A protein surface that mixes exposed aromatic and aliphatic side chains with charged ones poses a double problem: a binder must cover the greasy parts without stranding the polar groups beside them. Here that surface belongs to adenosylcobinamide kinase from Bacteroidota, and the binder is a nanobody. All structures and binding outcomes below are computed, not measured.

Target sequence, possibly one domain of the enzyme: MSDKIIHIITGGQRSGKSEYGEEIALSLDDKPTYLATSKCWDDEFRKRIEIHKNRRTSNWTTIEETLHLSQTTTVNKVLFIDCITLWLTNVMDYFKYDPDLSFDFVVKEWNVLCEKNNIVIAITNEIGLGVIPMEKATRKFVDLQGKVNQYIAKKATKVDFMVSGIPIHTKG

Starting nanobody: QLQLVESGGGLVQAGGSLRLSCTASGSTVIRGWFRQGPGKEREFVAYIYWLAGETYYADSVKGRFTISRDNAKNTLYLQMNSLKSEDTAVYYCAARSHLRSDSIVWGKGTRVTVSS

Backbone model:
Amino acid sequence: MSDKIIHIITGGQRSGKSEYGEEIALSLDDKPTYLATSKCWDDEFRKRIEIHKNRRTSNWTTIEETLHLSQTTTVNKVLFIDCITLWLTNVMDYFKYDPDLSFDFVVKEWNVLCEKNNIVIAITNEIGLGVIPMEKATRKFVDLQGKVNQYIAKKATKVDFMVSGIPIHTKG
Amino acid sequence: QLQLVESGGGLVQAGGSLRLSCTASGSTVIRGWFRQGPGKEREFVAYIYWLAGETYYADSVKGRFTISRDNAKNTLYLQMNSLKSEDTAVYYCAARSHLRSDSIVWGKGTRVTVSS
């Protein structure tokens, strides 16, 4: 039986999270699965997805799921999730910006996802370390992101905080 | 019935700066700017996930343009610096009110002319 790895990589925008996580995924699986939580909505956004695929072309399977992560079919050993923050945007929209319903949904989906997969690498963000707008819905989102980060980190086997491209191993 | 109203367009000399604004009448999950130059197809400029604050830019404007938001005023901005003649276009604000919706709401556009 394979040891379970739930690895959370967090940090600020442009901190090197994606590059670091991709390196780890390839070290654990010849053919990792990339789960995109964002929705393509224009030609230029589609081109950016293709550039990422080209960086990964020989070895990656790409799937897109914006809401029901627990329902994804994982064909390979490693599931690489990019990213929790954009997933939470989708969840908040679905529940009409209700943070309690959103959190309950995320917990349920995350638990099932982690039960179904032995190796999960998930990218998230520490958006609460930046300037937080006064606007109410935005503050609810920042609070939700923080609560979710705490939950998934508590359940994780490894947590890294990226500082200028350098990981700080905060758990595991 | 989300409505988007752009403002801030005008005539500006090459190398100059201009700031566009777009105020929305309701909630959005993604907002962005597109532009259409003379005789050209409409092209993506920049967008932002409204709550998360994550931004994305077309390569042609990266480093020169900055997209930003004022959540309290429900207003999107595009700061355009180091303007070039090829930036001449009608700039459109665009948004999705729901991420799982297929519909995109468009503003009327605001004209930007960059003279040499």

Numbering runs sequentially along each chain, with no antibody scheme. Mutations are always in the binder, and each variant is built on and compared with the best design so far.

Problem. Binder Thr28 grazes target Tyr97, and binder Ala52 rests on target Phe141. Good or bad for binding: T28I+A52M?

Solution. Predicted to be bad. No reliable pose emerges, so contacts cannot show which mutation is responsible.

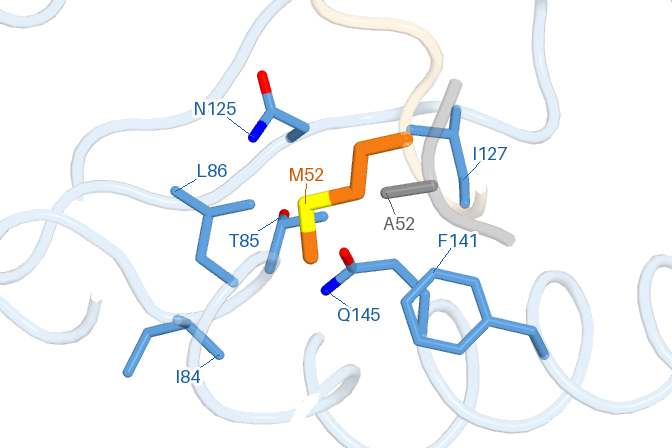
A52M, overlaid on the earlier pose near target Ile127 and Phe141, with the old side chain gray, the new one orange and target residues blue. Dashes in these pictures mark polar contacts in a single prediction; only those that persist from model to model count as bonds in the text.

Problem. Binder Tyr49 meets target Leu86, while binder Leu51 touches target Tyr97, Ala137 and Phe141. Is Y49F+L51I better, worse or the same for binding?

Solution. Worse, by prediction. Both changes are conservative, yet the binder's placement becomes uncertain, leaving the cause open.

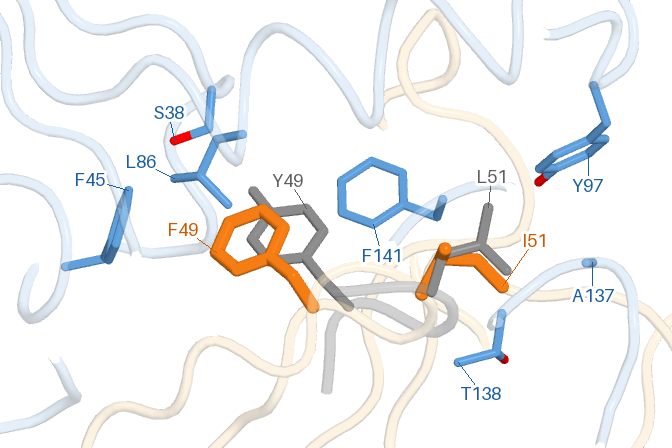
Y49F+L51I with target Leu86, Tyr97 and Phe141.

Problem. Binder Tyr49 and Ala52 contact target Leu86 and Phe141, respectively. Is Y49R+A52V predicted to strengthen or weaken binding?

Solution. Predicted to weaken it, so the starting design stays. Charge beside a leucine or crowding at position 52 could be responsible, but there is no dependable pose to check.

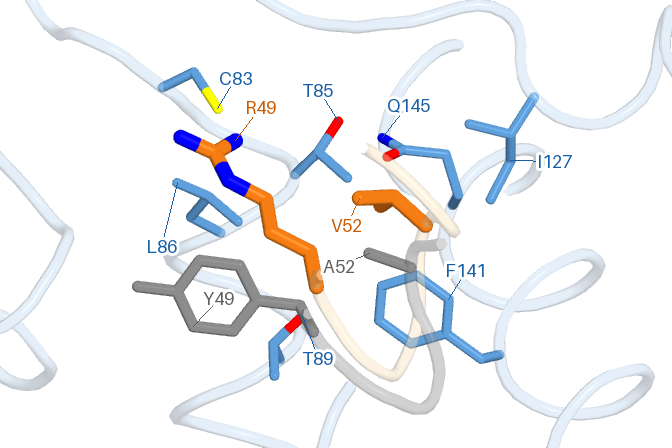
Y49R+A52V, overlaid on the earlier pose near target Leu86 and Phe141.

Problem. Binder Glu54 only brushes target Gln13. Judge the E54I variant: does binding drop?

Solution. No, predicted binding climbs sharply, and E54I is carried forward. Ile54 packs against target Gln13 and Thr85, and binder Leu51 gains target Thr138. A branched hydrocarbon probably settles here more easily than a carboxylate, which is costly to strip of water.

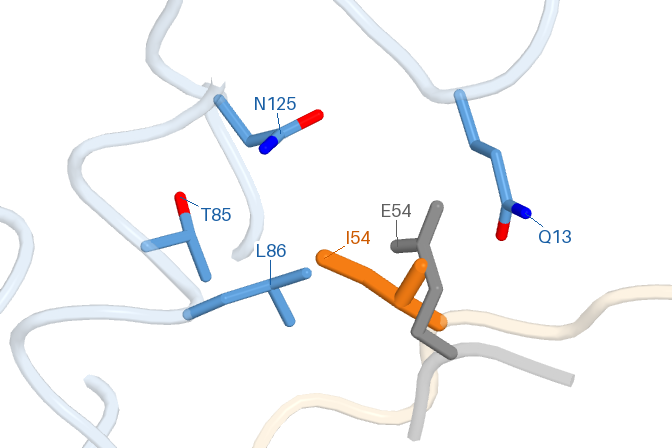
E54I with target Gln13, Thr85 and Leu86.

Problem. Binder Val29 touches target Asp93, and binder Ile104 lies against target Trp41. What happens to binding with V29F+I104D?

Solution. Predicted binding increases, and both mutations are kept. Phe29 spans target Thr89, Asn90 and Asp93, while Asp104 still touches Trp41 and adds a hydrogen bond to it. Binder Arg96 also no longer sits near the like charge of target Lys39. Broader packing and better electrostatics may both help, though their shares cannot be separated.

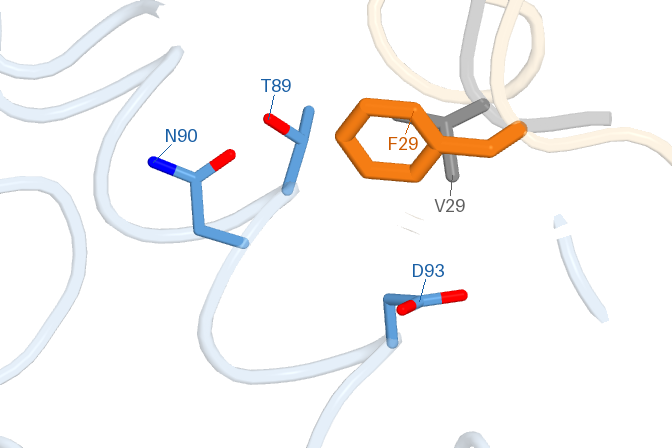
V29F with target Thr89, Asn90 and Asp93.

Problem. Binder Arg96 skims target Trp41, to which binder Asp104 hydrogen-bonds. Does R96K+D104P compromise binding?

Solution. No, predicted binding is intact, but without a gain the variant is set aside. Lys96 and Pro104 both rest on Trp41, and the hydrogen bond is gone. Either that bond is worth little or the new packing offsets its loss.

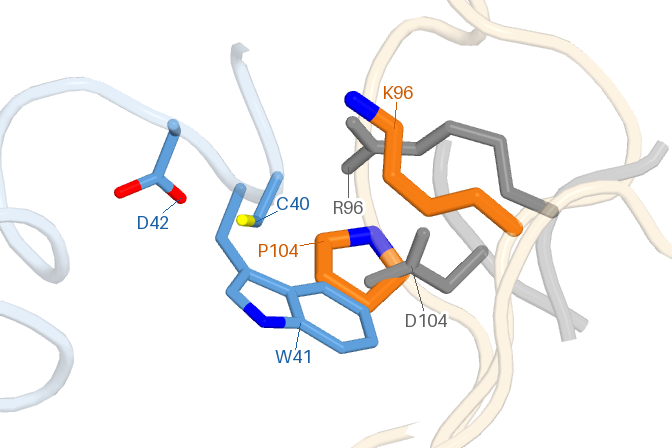
R96K+D104P with target Cys40, Trp41 and Asp42.

Problem. Binder Leu51 sits among target Tyr97, Ala137, Thr138 and Phe141, and binder Ala94 touches target Trp41. Good or bad for binding: L51S+A94I?

Solution. Bad, as computed. Ser51 hydrogen-bonds to Tyr97 and still touches it and Phe141, but loses Ala137 and Thr138. Ile94 stays on Trp41. Serine may underfill a largely nonpolar patch, although the extra bulk at 94 could also cost something.

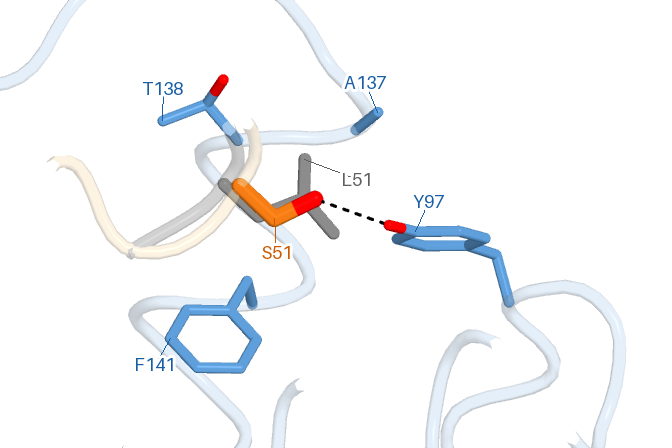
L51S with target Tyr97, Ala137, Thr138 and Phe141.

Problem. Binder Arg31 hardly reaches target Trp41, and binder Leu51 occupies the patch just described. Is R31M+L51I better, worse or the same?

Solution. Predicted to be about the same, and it is not kept. Met31 remains marginal to Trp41, and Ile51 retains leucine's partners. The patch seems to accept another hydrocarbon of equal size.

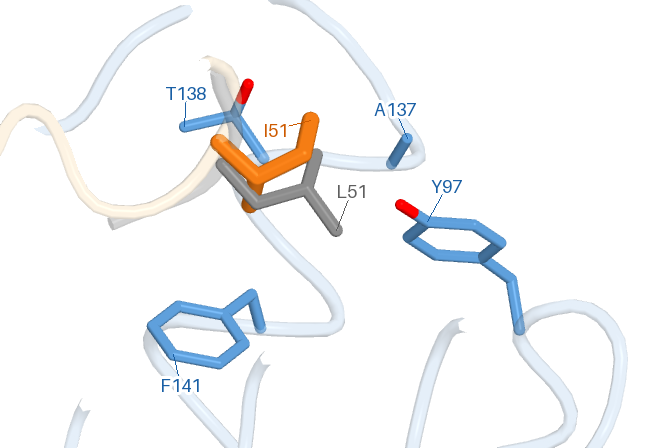
L51I with target Tyr97, Ala137, Thr138 and Phe141.

Problem. The methyl group of binder Ala52 lies against target Phe141. Is A52V alone predicted to strengthen or weaken binding?

Solution. Predicted to weaken it. Val52 adds target Thr89, but binder Ile54 and Leu99 lose their packing with target Thr85 and Asp93, respectively. Binder Asn71 switches its hydrogen bond from target Thr138 to Glu135. The larger side chain probably nudges the interface out of register, so a local gain is paid for elsewhere.

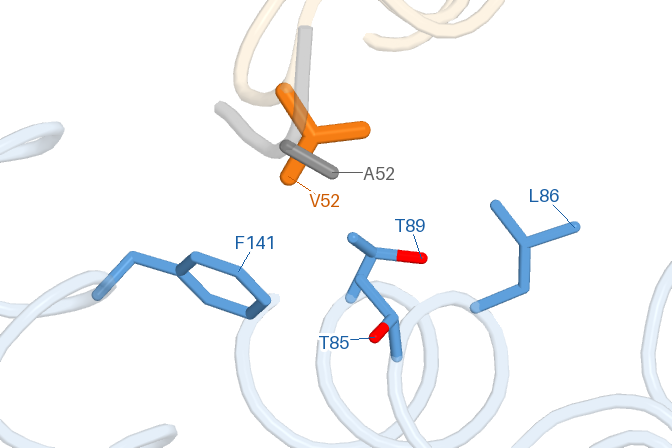
A52V with target Thr85, Thr89 and Phe141.

Problem. Binder Tyr49 leans on target Leu86, and binder Leu51 covers the patch around target Phe141. Judge Y49F+L51T: does binding drop?

Solution. Yes, predicted binding drops steeply, and no trustworthy pose remains. Threonine may be too small and polar for position 51, and removing the tyrosine hydroxyl may also matter.

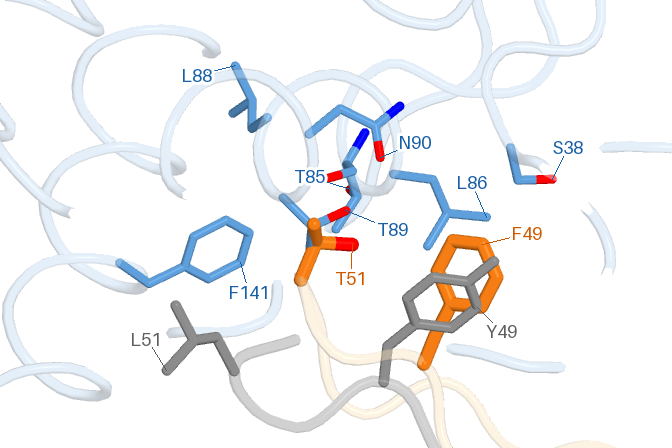
Y49F+L51T, overlaid on the earlier pose near target Leu86, Thr89 and Phe141.

Problem. Binder Asp104 both touches and hydrogen-bonds to target Trp41. What happens to binding if D104N is introduced?

Solution. Predicted binding stays put, and Asp104 is retained. Asn104 has no steady target contact. Trp41 loses binder Phe34 and Ala94, but gains packing from binder Phe29 and a hydrogen bond from binder Tyr49. Binder Lys62 also nears the like charge of target Arg48. These shifts apparently balance, suggesting that the charge at 104 is dispensable.

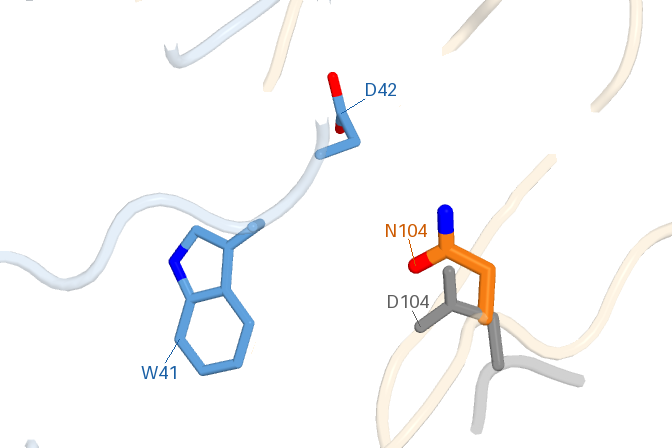
D104N with target Trp41 and Asp42.

Problem. Binder Tyr49 contacts target Leu86. Binder Leu99 touches target Leu67, Asn90 and Asp93, with a backbone hydrogen bond to the last. Tell me whether Y49F+L99V compromises binding.

Solution. Yes, predicted binding is severely compromised, with no reliable pose to explain why. Every variant containing Y49F has fared worse, which casts suspicion on losing the hydroxyl, but each carries a second mutation.

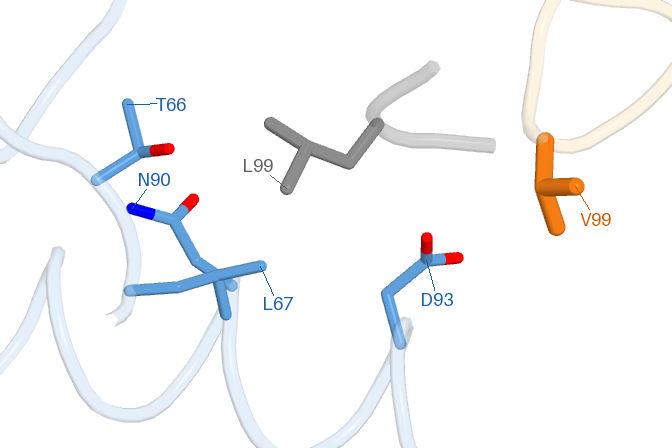
L99V, overlaid on the earlier pose near target Leu67, Asn90 and Asp93.

Problem. Binder Arg100 now lies against target Tyr94. Good or bad for binding: R100K?

Solution. Neither, according to the prediction, so arginine stays. Lys100 only grazes target Leu67 and Tyr94, which suggests that close packing here contributes little.

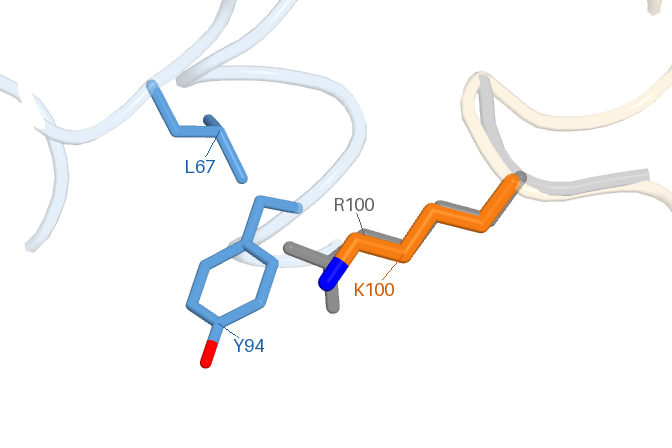
R100K with target Leu67 and Tyr94.

Problem. Binder Arg31 brushes target Trp41, while binder Leu99 meets target Leu67, Asn90 and Asp93. Is R31M+L99S better, worse or the same as the best design so far?

Solution. Predicted to be better, and both mutations are carried forward. Met31 still scarcely reaches Trp41. Ser99 gives up Leu67, keeps Asn90 and the backbone bond to Asp93, and adds another hydrogen bond to Asp93. A hydroxyl suits a carboxylate neighbor, making this a plausible source of the gain, although neither mutation is tested alone.

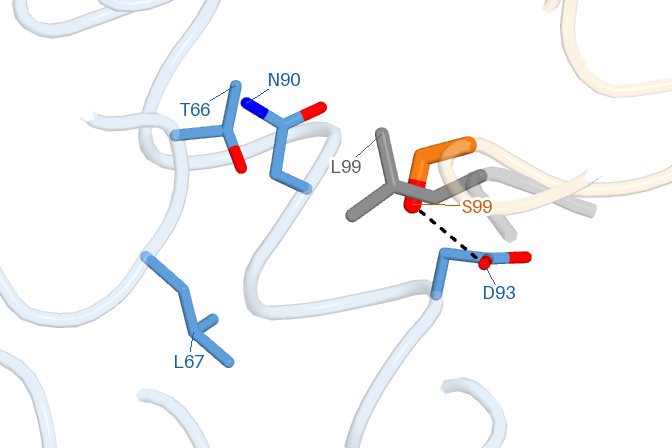
L99S with target Leu67, Asn90 and Asp93.

Problem. Binder Tyr49 still rests on target Leu86. Is Y49K predicted to strengthen or weaken binding?

Solution. Predicted to weaken it greatly. Lys49 keeps Leu86 and hydrogen-bonds to target Ser38, but binder Ile54 loses target Thr85. A flexible, charged chain seems a poor substitute for tyrosine's combination of ring and hydroxyl, even with a new hydrogen bond.

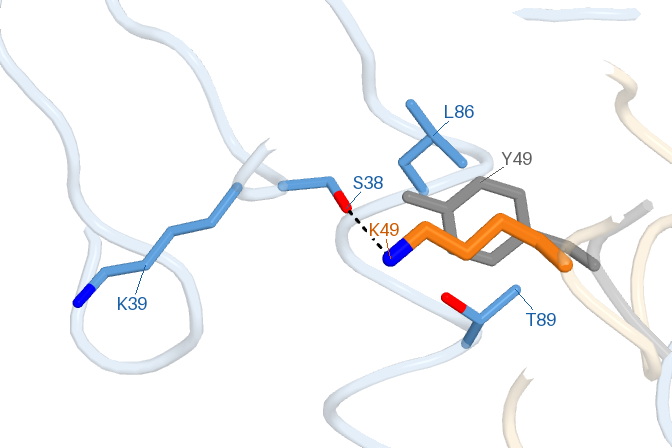
Y49K with target Ser38, Lys39 and Leu86.

Problem. In the best design so far, binder Arg96 packs against target Trp41. Judge R96V: does binding drop?

Solution. Yes, predicted binding drops. Val96 still touches Trp41, and binder Ser101 gains a backbone hydrogen bond to target Lys39, but binder His98 loses its bond to target Asp93. Since lysine is tolerated in R96K+D104P, a long, positive side chain may help hold this loop in shape.

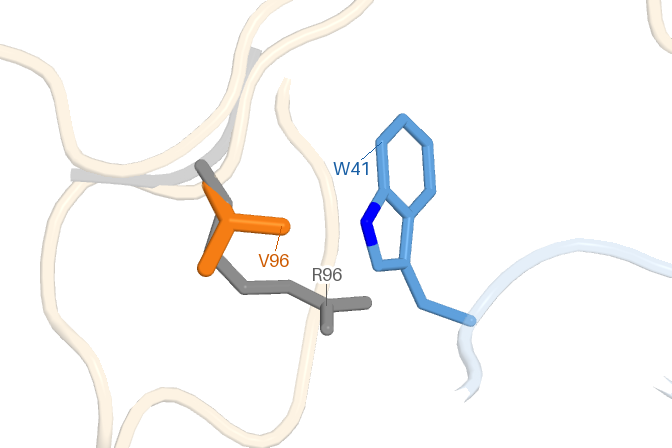
R96V with target Trp41.

The best design overall is V29F+R31M+E54I+L99S+I104D. It is predicted to bind far better than the start, with moderate confidence in the modelled interface.

Final nanobody: QLQLVESGGGLVQAGGSLRLSCTASGSTFIMGWFRQGPGKEREFVAYIYWLAGITYYADSVKGRFTISRDNAKNTLYLQMNSLKSEDTAVYYCAARSHSRSDSDVWGKGTRVTVSS

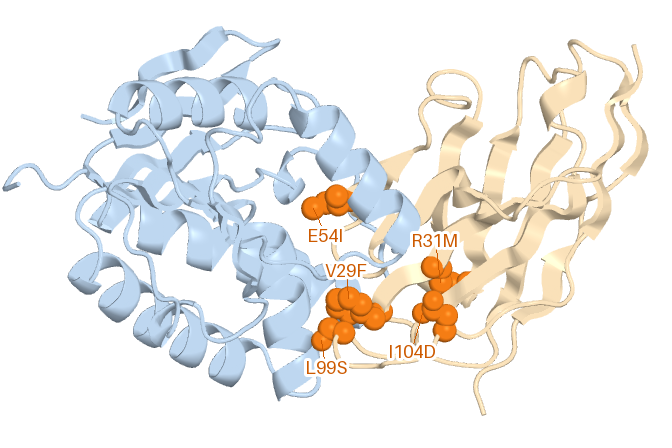
The whole final complex, with the target pale blue, the binder pale orange and side chains that differ from the start as orange spheres.

For this target, the predictions favor nonpolar side chains of fitting size against the helices. The clearest case is isoleucine in place of glutamate at binder position 54, finally beside target Thr85 and Leu86. Nearby, they favor tyrosine at binder position 49, leucine or isoleucine at 51 for the patch around target Tyr97 and Phe141, and a small alanine at 52.

Around target Asp93, they favor packing from binder Phe29 and hydrogen bonds from binder His98 and Ser99, although Phe29 and Ser99 each arrive with another mutation. Target Trp41 is surrounded by binder Ile30, Phe34, Tyr47, Ala94, Arg96 and Asp104, with a long, basic residue preferred at 96 and more freedom at 104. The predictions argue against replacing binder Tyr49, enlarging Ala52, putting valine at 96 and, less certainly, placing small polar residues at 51.